The target was the high affinity nerve growth factor receptor from Araneoidea, in a sequence that may cover just one domain: MLPIRWMAPESITYGKFSLESDVWAYGVVLWEIFTLGKQPYYGHSNDEVVKLILQGILLSPPENSPPFICALMAGCWKTEVKDRFTFPEVYDMISPHIPDSRLVATPSQEDSDLRMDNENYLLPTGVTVLT

The starting binder was this nanobody: QVQLVESGGGLAQAGGSLRLSCAASGRTSSIEVIAWFRQPPGKEREFVAAGTWDIGDTYYADSVKGRFTISRDNAKNTVYLQMNSLKPEDTAVYYCAASRFRSYGLPELYDYWGQGTQVTVSS

The predicted pose of the binder on its target:
Amino acid sequence: MLPIRWMAPESITYGKFSLESDVWAYGVVLWEIFTLGKQPYYGHSNDEVVKLILQGILLSPPENSPPFICALMAGCWKTEVKDRFTFPEVYDMISPHIPDSRLVATPSQEDSDLRMDNENYLLPTGVTVLT
Amino acid sequence: QVQLVESGGGLAQAGGSLRLSCAASGRTSSIEVIAWFRQPPGKEREFVAAGTWDIGDTYYADSVKGRFTISRDNAKNTVYLQMNSLKPEDTAVYYCAASRFRSYGLPELYDYWGQGTQVTVSS
């Protein structure tokens, strides 16, 4: 079964999976985190969700999400790939908000860092689904 | 429901041509896209060509663009795949499929499938 609820419009229309479609899916994961794991497009069948995504109808950021989180979701969900945030842009928006984020990572060397397991799991306050 | 029946497969020489047909019957008013997929021996099914039901917009896999053409006979509810300049790599079972969505390349979004027709291209 395709992960329709996390798929960018171009993945649904053309089967294109790329770093840019991964950024879209990252936005949906952020939405899940800030709703405490609610299903994206709750109350809609998979068929309905395909149509919502193709029509450009977006998930709403949960009420009380931090403003930078709302901005991240909006930038991740641009329909046109050229307008969508890139992962470096996502990183630059998140990193000032991580409490001890030293991302010692300078990422290059290896680190692979990555490892951000701290406040990435903030408590969202709700979900809004348009339809 | 929609039923799809393919025909026109067979053996061709490299450089030759074949035309596949897909006859659609049943509740065809719900179809947004009709497409051809193929499954080469030992490989996964892959997209070949699609068009909106009125064949106003078409989309082709890069490997067949310029060689294959999708078309439709509205009077017969039949969709064709004209395959020119055939290569041995075109050997596969070809499937006709129909979707209720404007989605071209994802087999999971196609609810109706034909039985398949074998195309074999010898060198």

Residues are numbered sequentially along each chain, without an antibody numbering scheme. Every structure and outcome here was computed, and nothing was measured in a lab.

The site centred on the target's helical Ile12, Thr13 and Tyr14 and the loop residue Gly15. It also took in the target's Leu2, in a loop, and Asp47, Val50 and Lys51, in another helical stretch.

The nanobody met this surface mainly through CDR3. Its Arg100 formed a salt bridge with target Asp47, and its Phe101 lay against Asp47, Val50 and Lys51. Binder Ser103 and Tyr104 hydrogen-bonded to the target's backbone, while Leu106, Glu108 and Leu109 gathered around target Leu2. From CDR2, Tyr59 leaned on target Tyr14.

The first design combined p.Ser103Thr and p.Leu106Phe. My guess from the prediction was that the pair left binding about unchanged. Threonine has a hydroxyl just as serine does, and the hydrogen bond to the backbone of target Ile12 survived. Binder Leu106 had touched target Leu2, Ile12 and Gly15; the larger phenylalanine gave up Ile12 and added Met7 and Phe17. The starting nanobody remained the best design so far.

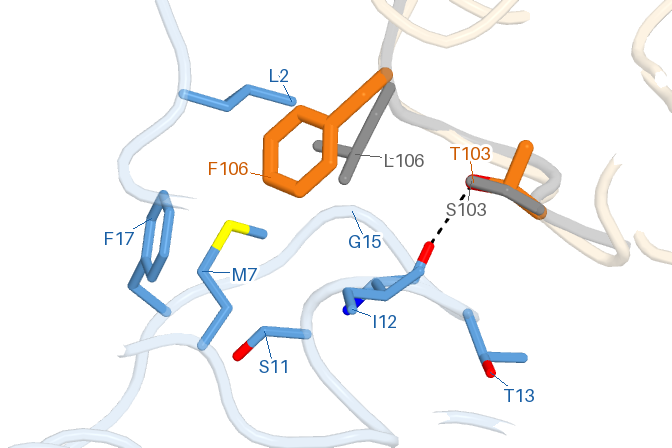
Here are p.Ser103Thr and p.Leu106Phe, with old side chains in gray, new ones in orange, and target residues including Leu2, Ile12 and Phe17 in blue. Here and below, any dashes link polar atoms that lie close in one sampled model; the text counts only contacts that most of the models share.

With p.Leu106Phe alone, the modelled association with the target seemed to deteriorate. The ring made the same trade, leaving target Ile12 and reaching Met7 and Phe17, so a wider reach did not guarantee a better fit. Since this design differed from the previous one only at binder position 103, I inferred that threonine there had offset a cost of the ring. The substitution was dropped.

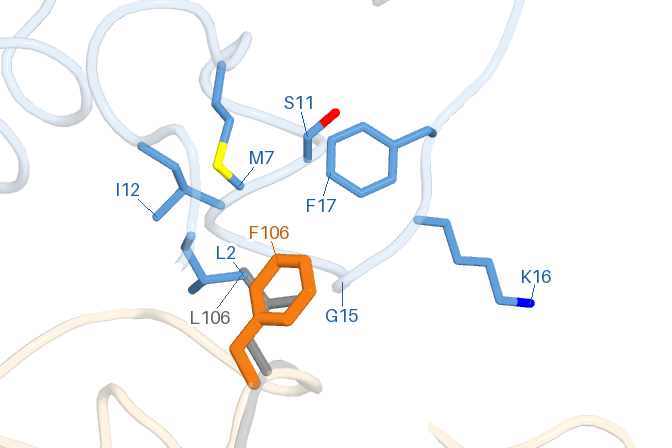
The substitution p.Leu106Phe is shown among target Leu2, Met7, Ile12, Gly15 and Phe17.

Pairing p.Val33Ala with p.Leu106Phe led to a large loss of predicted affinity. The binder could no longer be placed reliably on the target, leaving no new contacts to read. Its Val33, in CDR1, had made no steady target contact, yet the result was poorer than with the ring alone. Perhaps valine helped support the binding loops in this version of the nanobody. The starting sequence stayed.

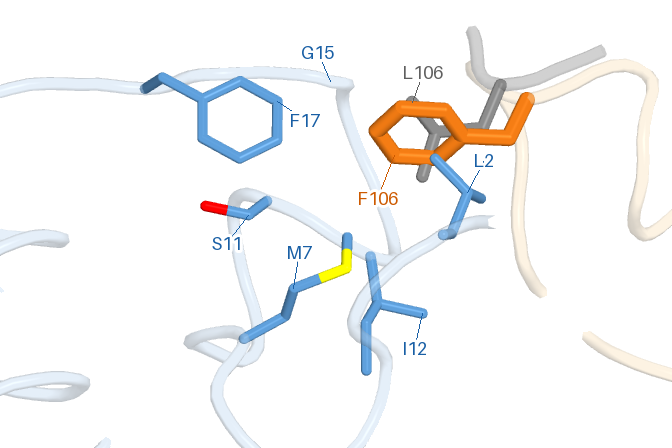
This view shows p.Leu106Phe near target Leu2, Met7, Ile12 and Phe17.

For the variant with p.Arg100Pro, p.Phe101Ile and p.Tyr104Arg, the interface was predicted to bind far worse, with no trustworthy arrangement of the partners. Proline removed the charge that had paired with target Asp47, and isoleucine replaced the ring against Val50 and Lys51. Arginine replaced the ring lying on target Thr13 and Tyr14. Any of these could have done the damage, and none was kept.

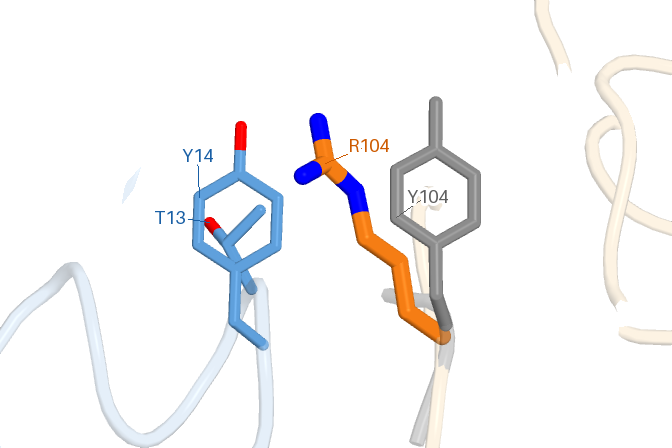
With the variant laid onto the earlier design's pose, p.Tyr104Arg appears beside target Thr13 and Tyr14.

With p.Arg102Lys and p.Ser103Thr, the binder appeared in the prediction to hold the target more tightly. Lysine, like arginine before it, only grazed target Thr13 and Leu54, and threonine preserved the hydrogen bond to the Ile12 backbone. The contacts therefore did not explain the gain. A branched threonine may have steadied CDR3, in keeping with the earlier hint, but lysine may have contributed too. Both were carried forward as the best design so far.

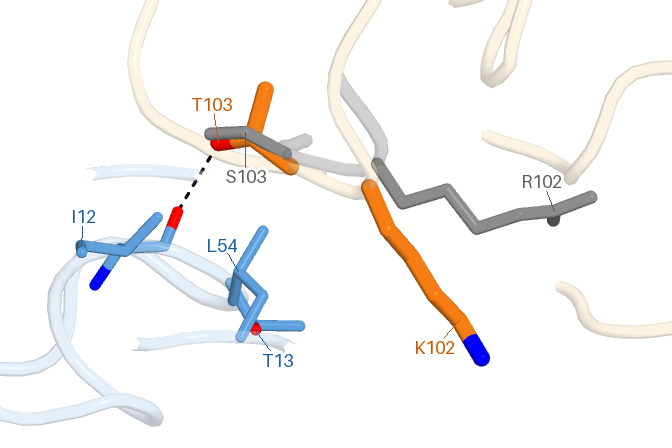
The substitutions p.Arg102Lys and p.Ser103Thr are drawn with target Ile12, Thr13 and Leu54.

On that background came p.Leu106Phe again, and my reading of the computed result was that binding stayed about the same. Leucine here had touched target Ile12 and Gly15, whereas phenylalanine met Leu2, Met7, Gly15 and Phe17. Meanwhile, binder Leu109 picked up a contact with Ile12, possibly making up for the one the ring abandoned. With no clear gain, leucine stayed.

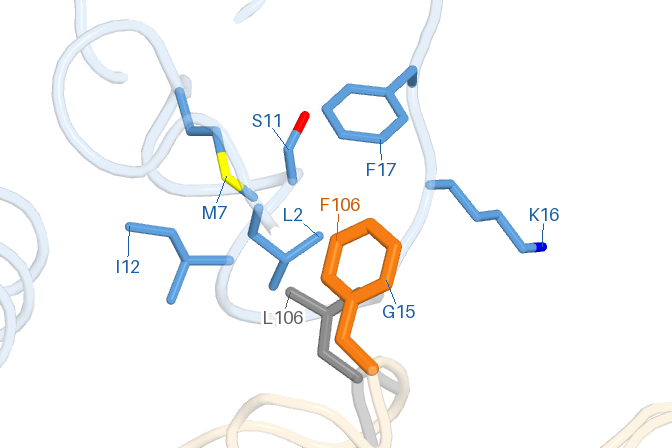
Target Leu2, Met7, Ile12, Gly15 and Phe17 accompany p.Leu106Phe in this close-up.

With p.Tyr104Ala, the predicted association seemed to deteriorate sharply, and the binder's position became uncertain. Its tyrosine had rested on target Thr13 and Tyr14 while making a backbone-to-backbone hydrogen bond with Thr13. Alanine still has the backbone atoms for that bond, so this single substitution pointed to the side chain. The ring probably supplied packing that held the two backbones together, and it was retained.

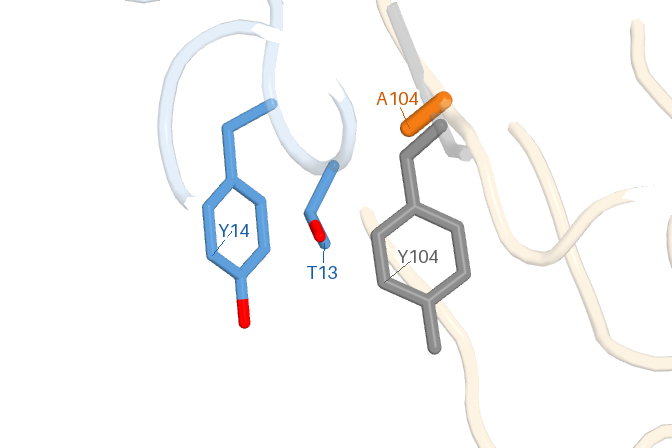
The substitution p.Tyr104Ala is seen next to target Thr13 and Tyr14.

The p.Lys102Trp variant gave a large loss of predicted affinity. Tryptophan merely brushed target Thr13 and Leu54, as lysine had, but its neighbours shifted. Binder Tyr104 lost its packing against target Thr13, binder Gly105 gained a backbone hydrogen bond to that residue, and binder Leu109 moved from target Leu2 to Val50. I inferred that the bulky ring had distorted a loop that accommodated flexible, positively charged lysine or arginine. Lysine stayed.

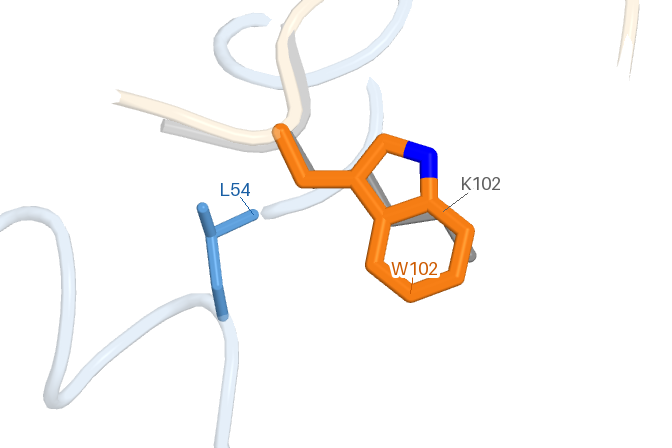
Here p.Lys102Trp is drawn with target Leu54.

For the design carrying p.Tyr104Trp, p.Leu106Asn and p.Leu109Ile, the modelled interface bound far worse and had no dependable geometry. The ring facing target Thr13 and Tyr14 had grown, a polar amide had replaced the leucine on Ile12 and Gly15, and the side chain next to Leu2 had changed its branching. Each could plausibly spoil close packing, but their effects could not be separated. All were discarded.

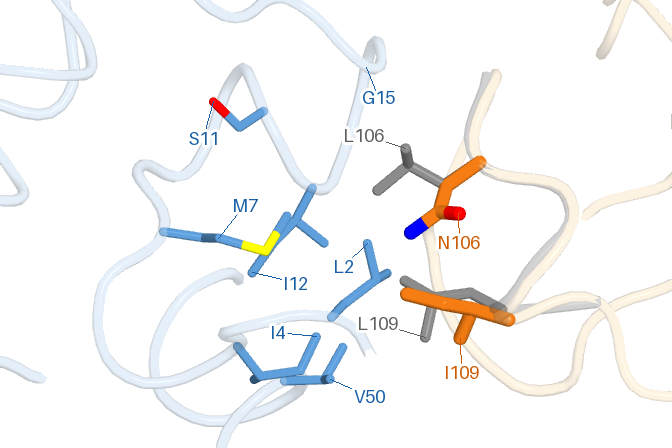
The substitutions p.Leu106Asn and p.Leu109Ile are overlaid on the earlier design's pose, near target Leu2, Ile4, Ile12 and Gly15.

With p.Arg100His and p.Leu106Tyr, the binder was predicted to hold on much less tightly, and no convincing bound arrangement emerged. Histidine is shorter than arginine and mostly uncharged, making it a poor salt-bridge partner for target Asp47. Tyrosine brought both bulk and a hydroxyl to the position facing target Ile12 and Gly15. Either or both might have been responsible, and neither was adopted.

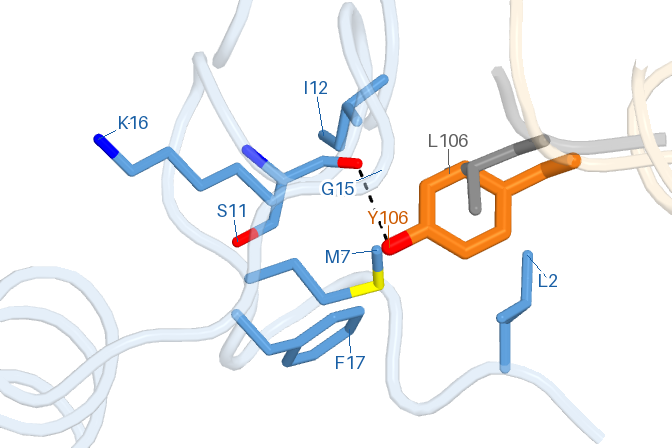
This close-up places p.Leu106Tyr among target Leu2, Met7, Ile12, Gly15 and Phe17.

Next came p.Leu109Lys, and my guess from the computation was that it weakened binding greatly. The binder's leucine had nestled against target Leu2, one hydrocarbon side chain against another. With lysine, the complex could not be modelled with confidence. Burying a charge beside a nonpolar surface is costly, which seemed the likeliest explanation. Leucine kept its place.

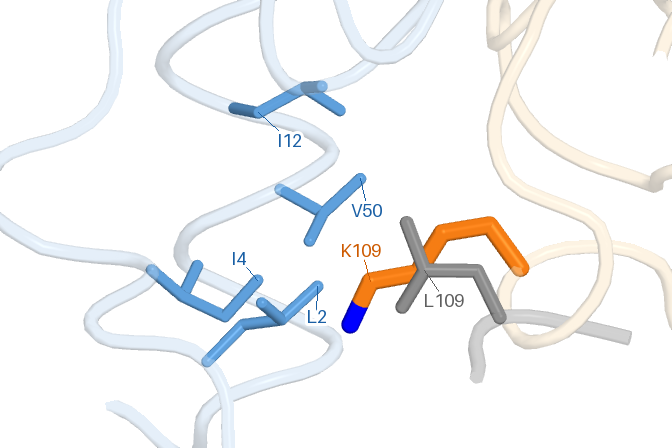
The substitution p.Leu109Lys appears with target Leu2, Ile4, Ile12 and Val50.

With p.Glu108Val, the computed association seemed to deteriorate. Valine touched target Leu2 just as glutamate had, but the neighbouring binder Leu109 lost its own contact with Leu2. A more hydrophobic residue was thus no automatic improvement, even opposite a leucine. Valine branches close to the backbone and may have nudged this end of the loop out of position. Glutamate was retained.

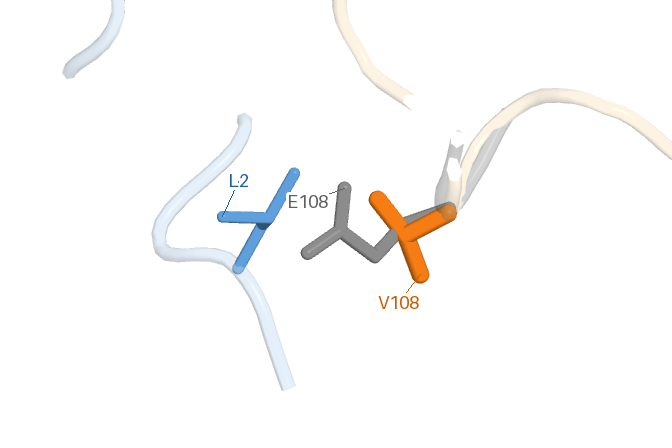
Here p.Glu108Val is shown beside target Leu2.

Combining p.Tyr104Arg and p.Leu106Gly produced a large drop in predicted affinity, and the binder's placement was again unresolved. Arginine put a flexible, charged chain where a ring had covered target Thr13 and Tyr14, while glycine removed the side chain that had met Ile12 and Gly15. The result fitted a need for binder Tyr104, though it could not apportion the loss. The best design so far stood.

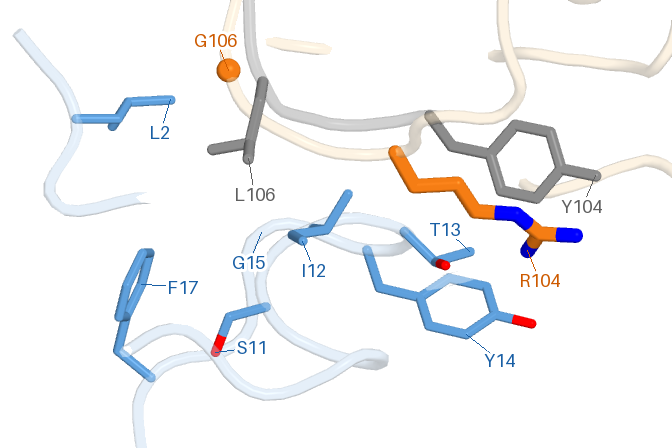
Laid onto the earlier design's pose, p.Tyr104Arg and p.Leu106Gly are shown with target Ile12, Thr13, Tyr14 and Gly15.

For the p.Gly105Val variant, the interface was predicted to bind far better. Glycine, lacking a side chain, had hardly reached target Thr13 and Tyr14. Valine settled against Tyr14 and Gly15, and binder Lys102 gained a backbone hydrogen bond to target Thr13. The new side chain probably filled unused space, and replacing flexible glycine may also have held CDR3 in a useful shape. This became the best design so far.

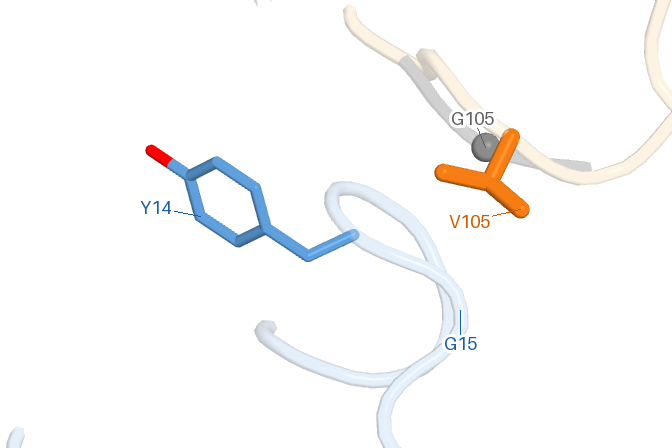
The substitution p.Gly105Val is drawn against target Tyr14 and Gly15.

With p.Tyr59Phe, p.Tyr104Leu and p.Leu109Phe, the modelled binder appeared to grip far less tightly, and its contacts could not be assigned reliably. Position 59, which had faced target Tyr14, lost its hydroxyl. Position 104 lost the aromatic ring on target Thr13 and Tyr14, and position 109 grew bulkier beside Leu2. The earlier alanine result made me suspect position 104, although this design did not isolate it. None was carried forward.

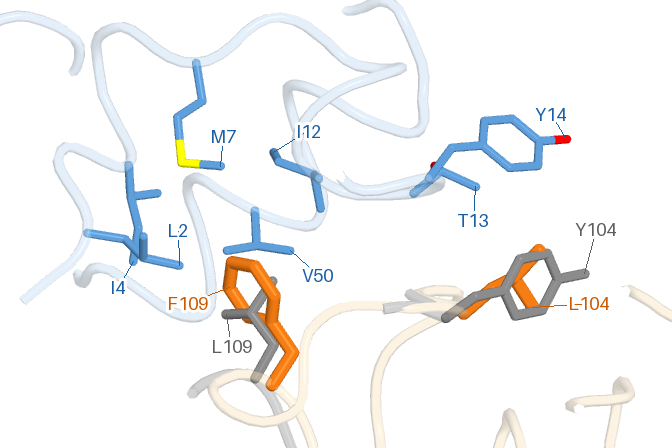
This view shows p.Tyr104Leu and p.Leu109Phe with target residues including Leu2, Ile4, Thr13 and Tyr14.

Another design brought together p.Val33Ala, p.Leu106Phe and p.Tyr110Met. My reading of the prediction was that they strengthened binding. Binder Leu106 had by now been touching target Leu2 and Gly15; phenylalanine kept both and added Met7, Ile12 and Phe17. Binder positions 33 and 110 had no steady target contact before or after. Elsewhere, the binder's Asp57 gained a hydrogen bond to target Tyr14, its Lys102 packed against Thr13 and its Thr103 against Ile12, while its Val105 let go of Gly15.

Unlike in earlier designs, the ring was seen to reach Met7 and Phe17 while also touching Ile12, which may have mattered. The same substitutions at 33 and 106 had fared very badly in the starting nanobody, so their effect apparently depended on Met110, the substitutions already adopted, or both. No one change could take the credit, and all three entered the best design so far.

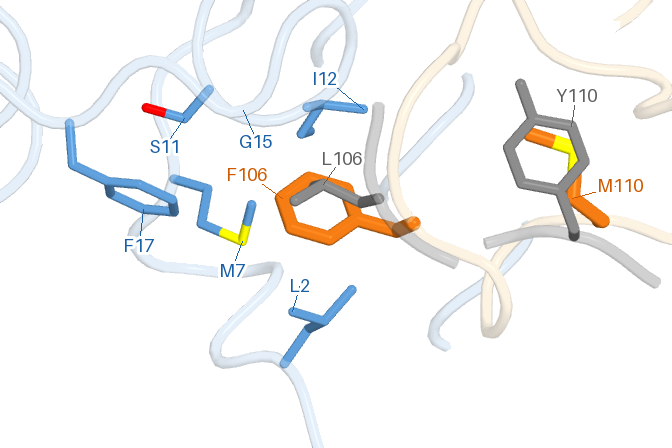
The substitutions p.Leu106Phe and p.Tyr110Met appear with target Leu2, Met7, Ile12, Gly15 and Phe17.

With p.Asp57Asn, in CDR2, the predicted association seemed to deteriorate. Aspartate had hydrogen-bonded to target Tyr14, whereas asparagine made no lasting contact, and binder Lys102 also lost its packing against target Thr13. The two side chains are similar in size, so the charged carboxylate was probably the better acceptor for the tyrosine's hydroxyl. Aspartate stayed.

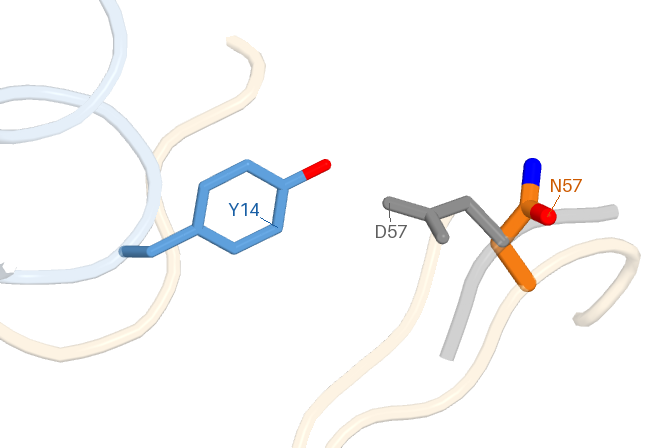
Here p.Asp57Asn is shown with target Tyr14.

The best design overall therefore carried p.Val33Ala, p.Arg102Lys, p.Ser103Thr, p.Gly105Val, p.Leu106Phe and p.Tyr110Met. It had a confidently modelled interface and was predicted to bind far better than the starting nanobody.

Its sequence was: QVQLVESGGGLAQAGGSLRLSCAASGRTSSIEAIAWFRQPPGKEREFVAAGTWDIGDTYYADSVKGRFTISRDNAKNTVYLQMNSLKPEDTAVYYCAASRFKTYVFPELMDYWGQGTQVTVSS

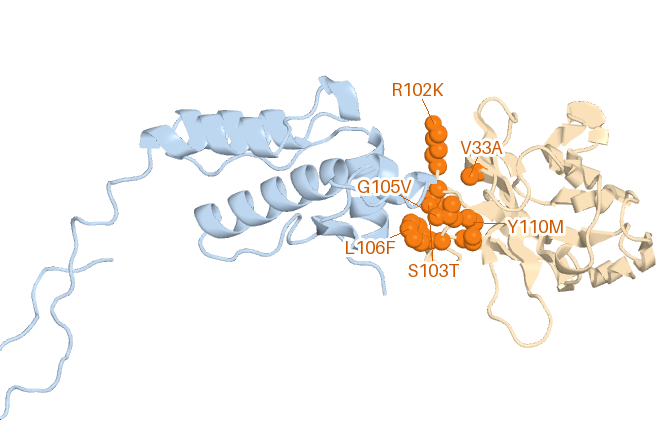
The whole final complex is shown with the target in pale blue, the binder in pale orange, and side chains that differ from the start as orange spheres.

So what did this target want from a binder? The predictions favored a CDR3 fitted closely along target Ile12 to Gly15. That meant tyrosine at binder position 104 and a compact hydrophobic valine at 105, the clearest single gain, along with a hydroxyl-bearing threonine at 103 and a flexible lysine at 102. From CDR2, they favored a carboxylate at 57 for target Tyr14, with Tyr59 packing against the same residue.

On one flank, the favored binders kept Arg100 paired with target Asp47 and Phe101 against Val50 and Lys51, though neither was changed alone. On the other, they kept Glu108 by target Leu2 and nonpolar Leu109 against Leu2 and, in the end, Ile4. Position 106 suited a hydrophobic side chain, with phenylalanine part of a gain only in one combination.

The predictions argued against stripping the ring from binder position 104, and against tryptophan at 102, lysine at 109, valine at 108 or asparagine at 57. Every combination that replaced Arg100 or Tyr104 also fared badly. Above all, they favored adding packing while leaving the loop's existing hold on the target intact.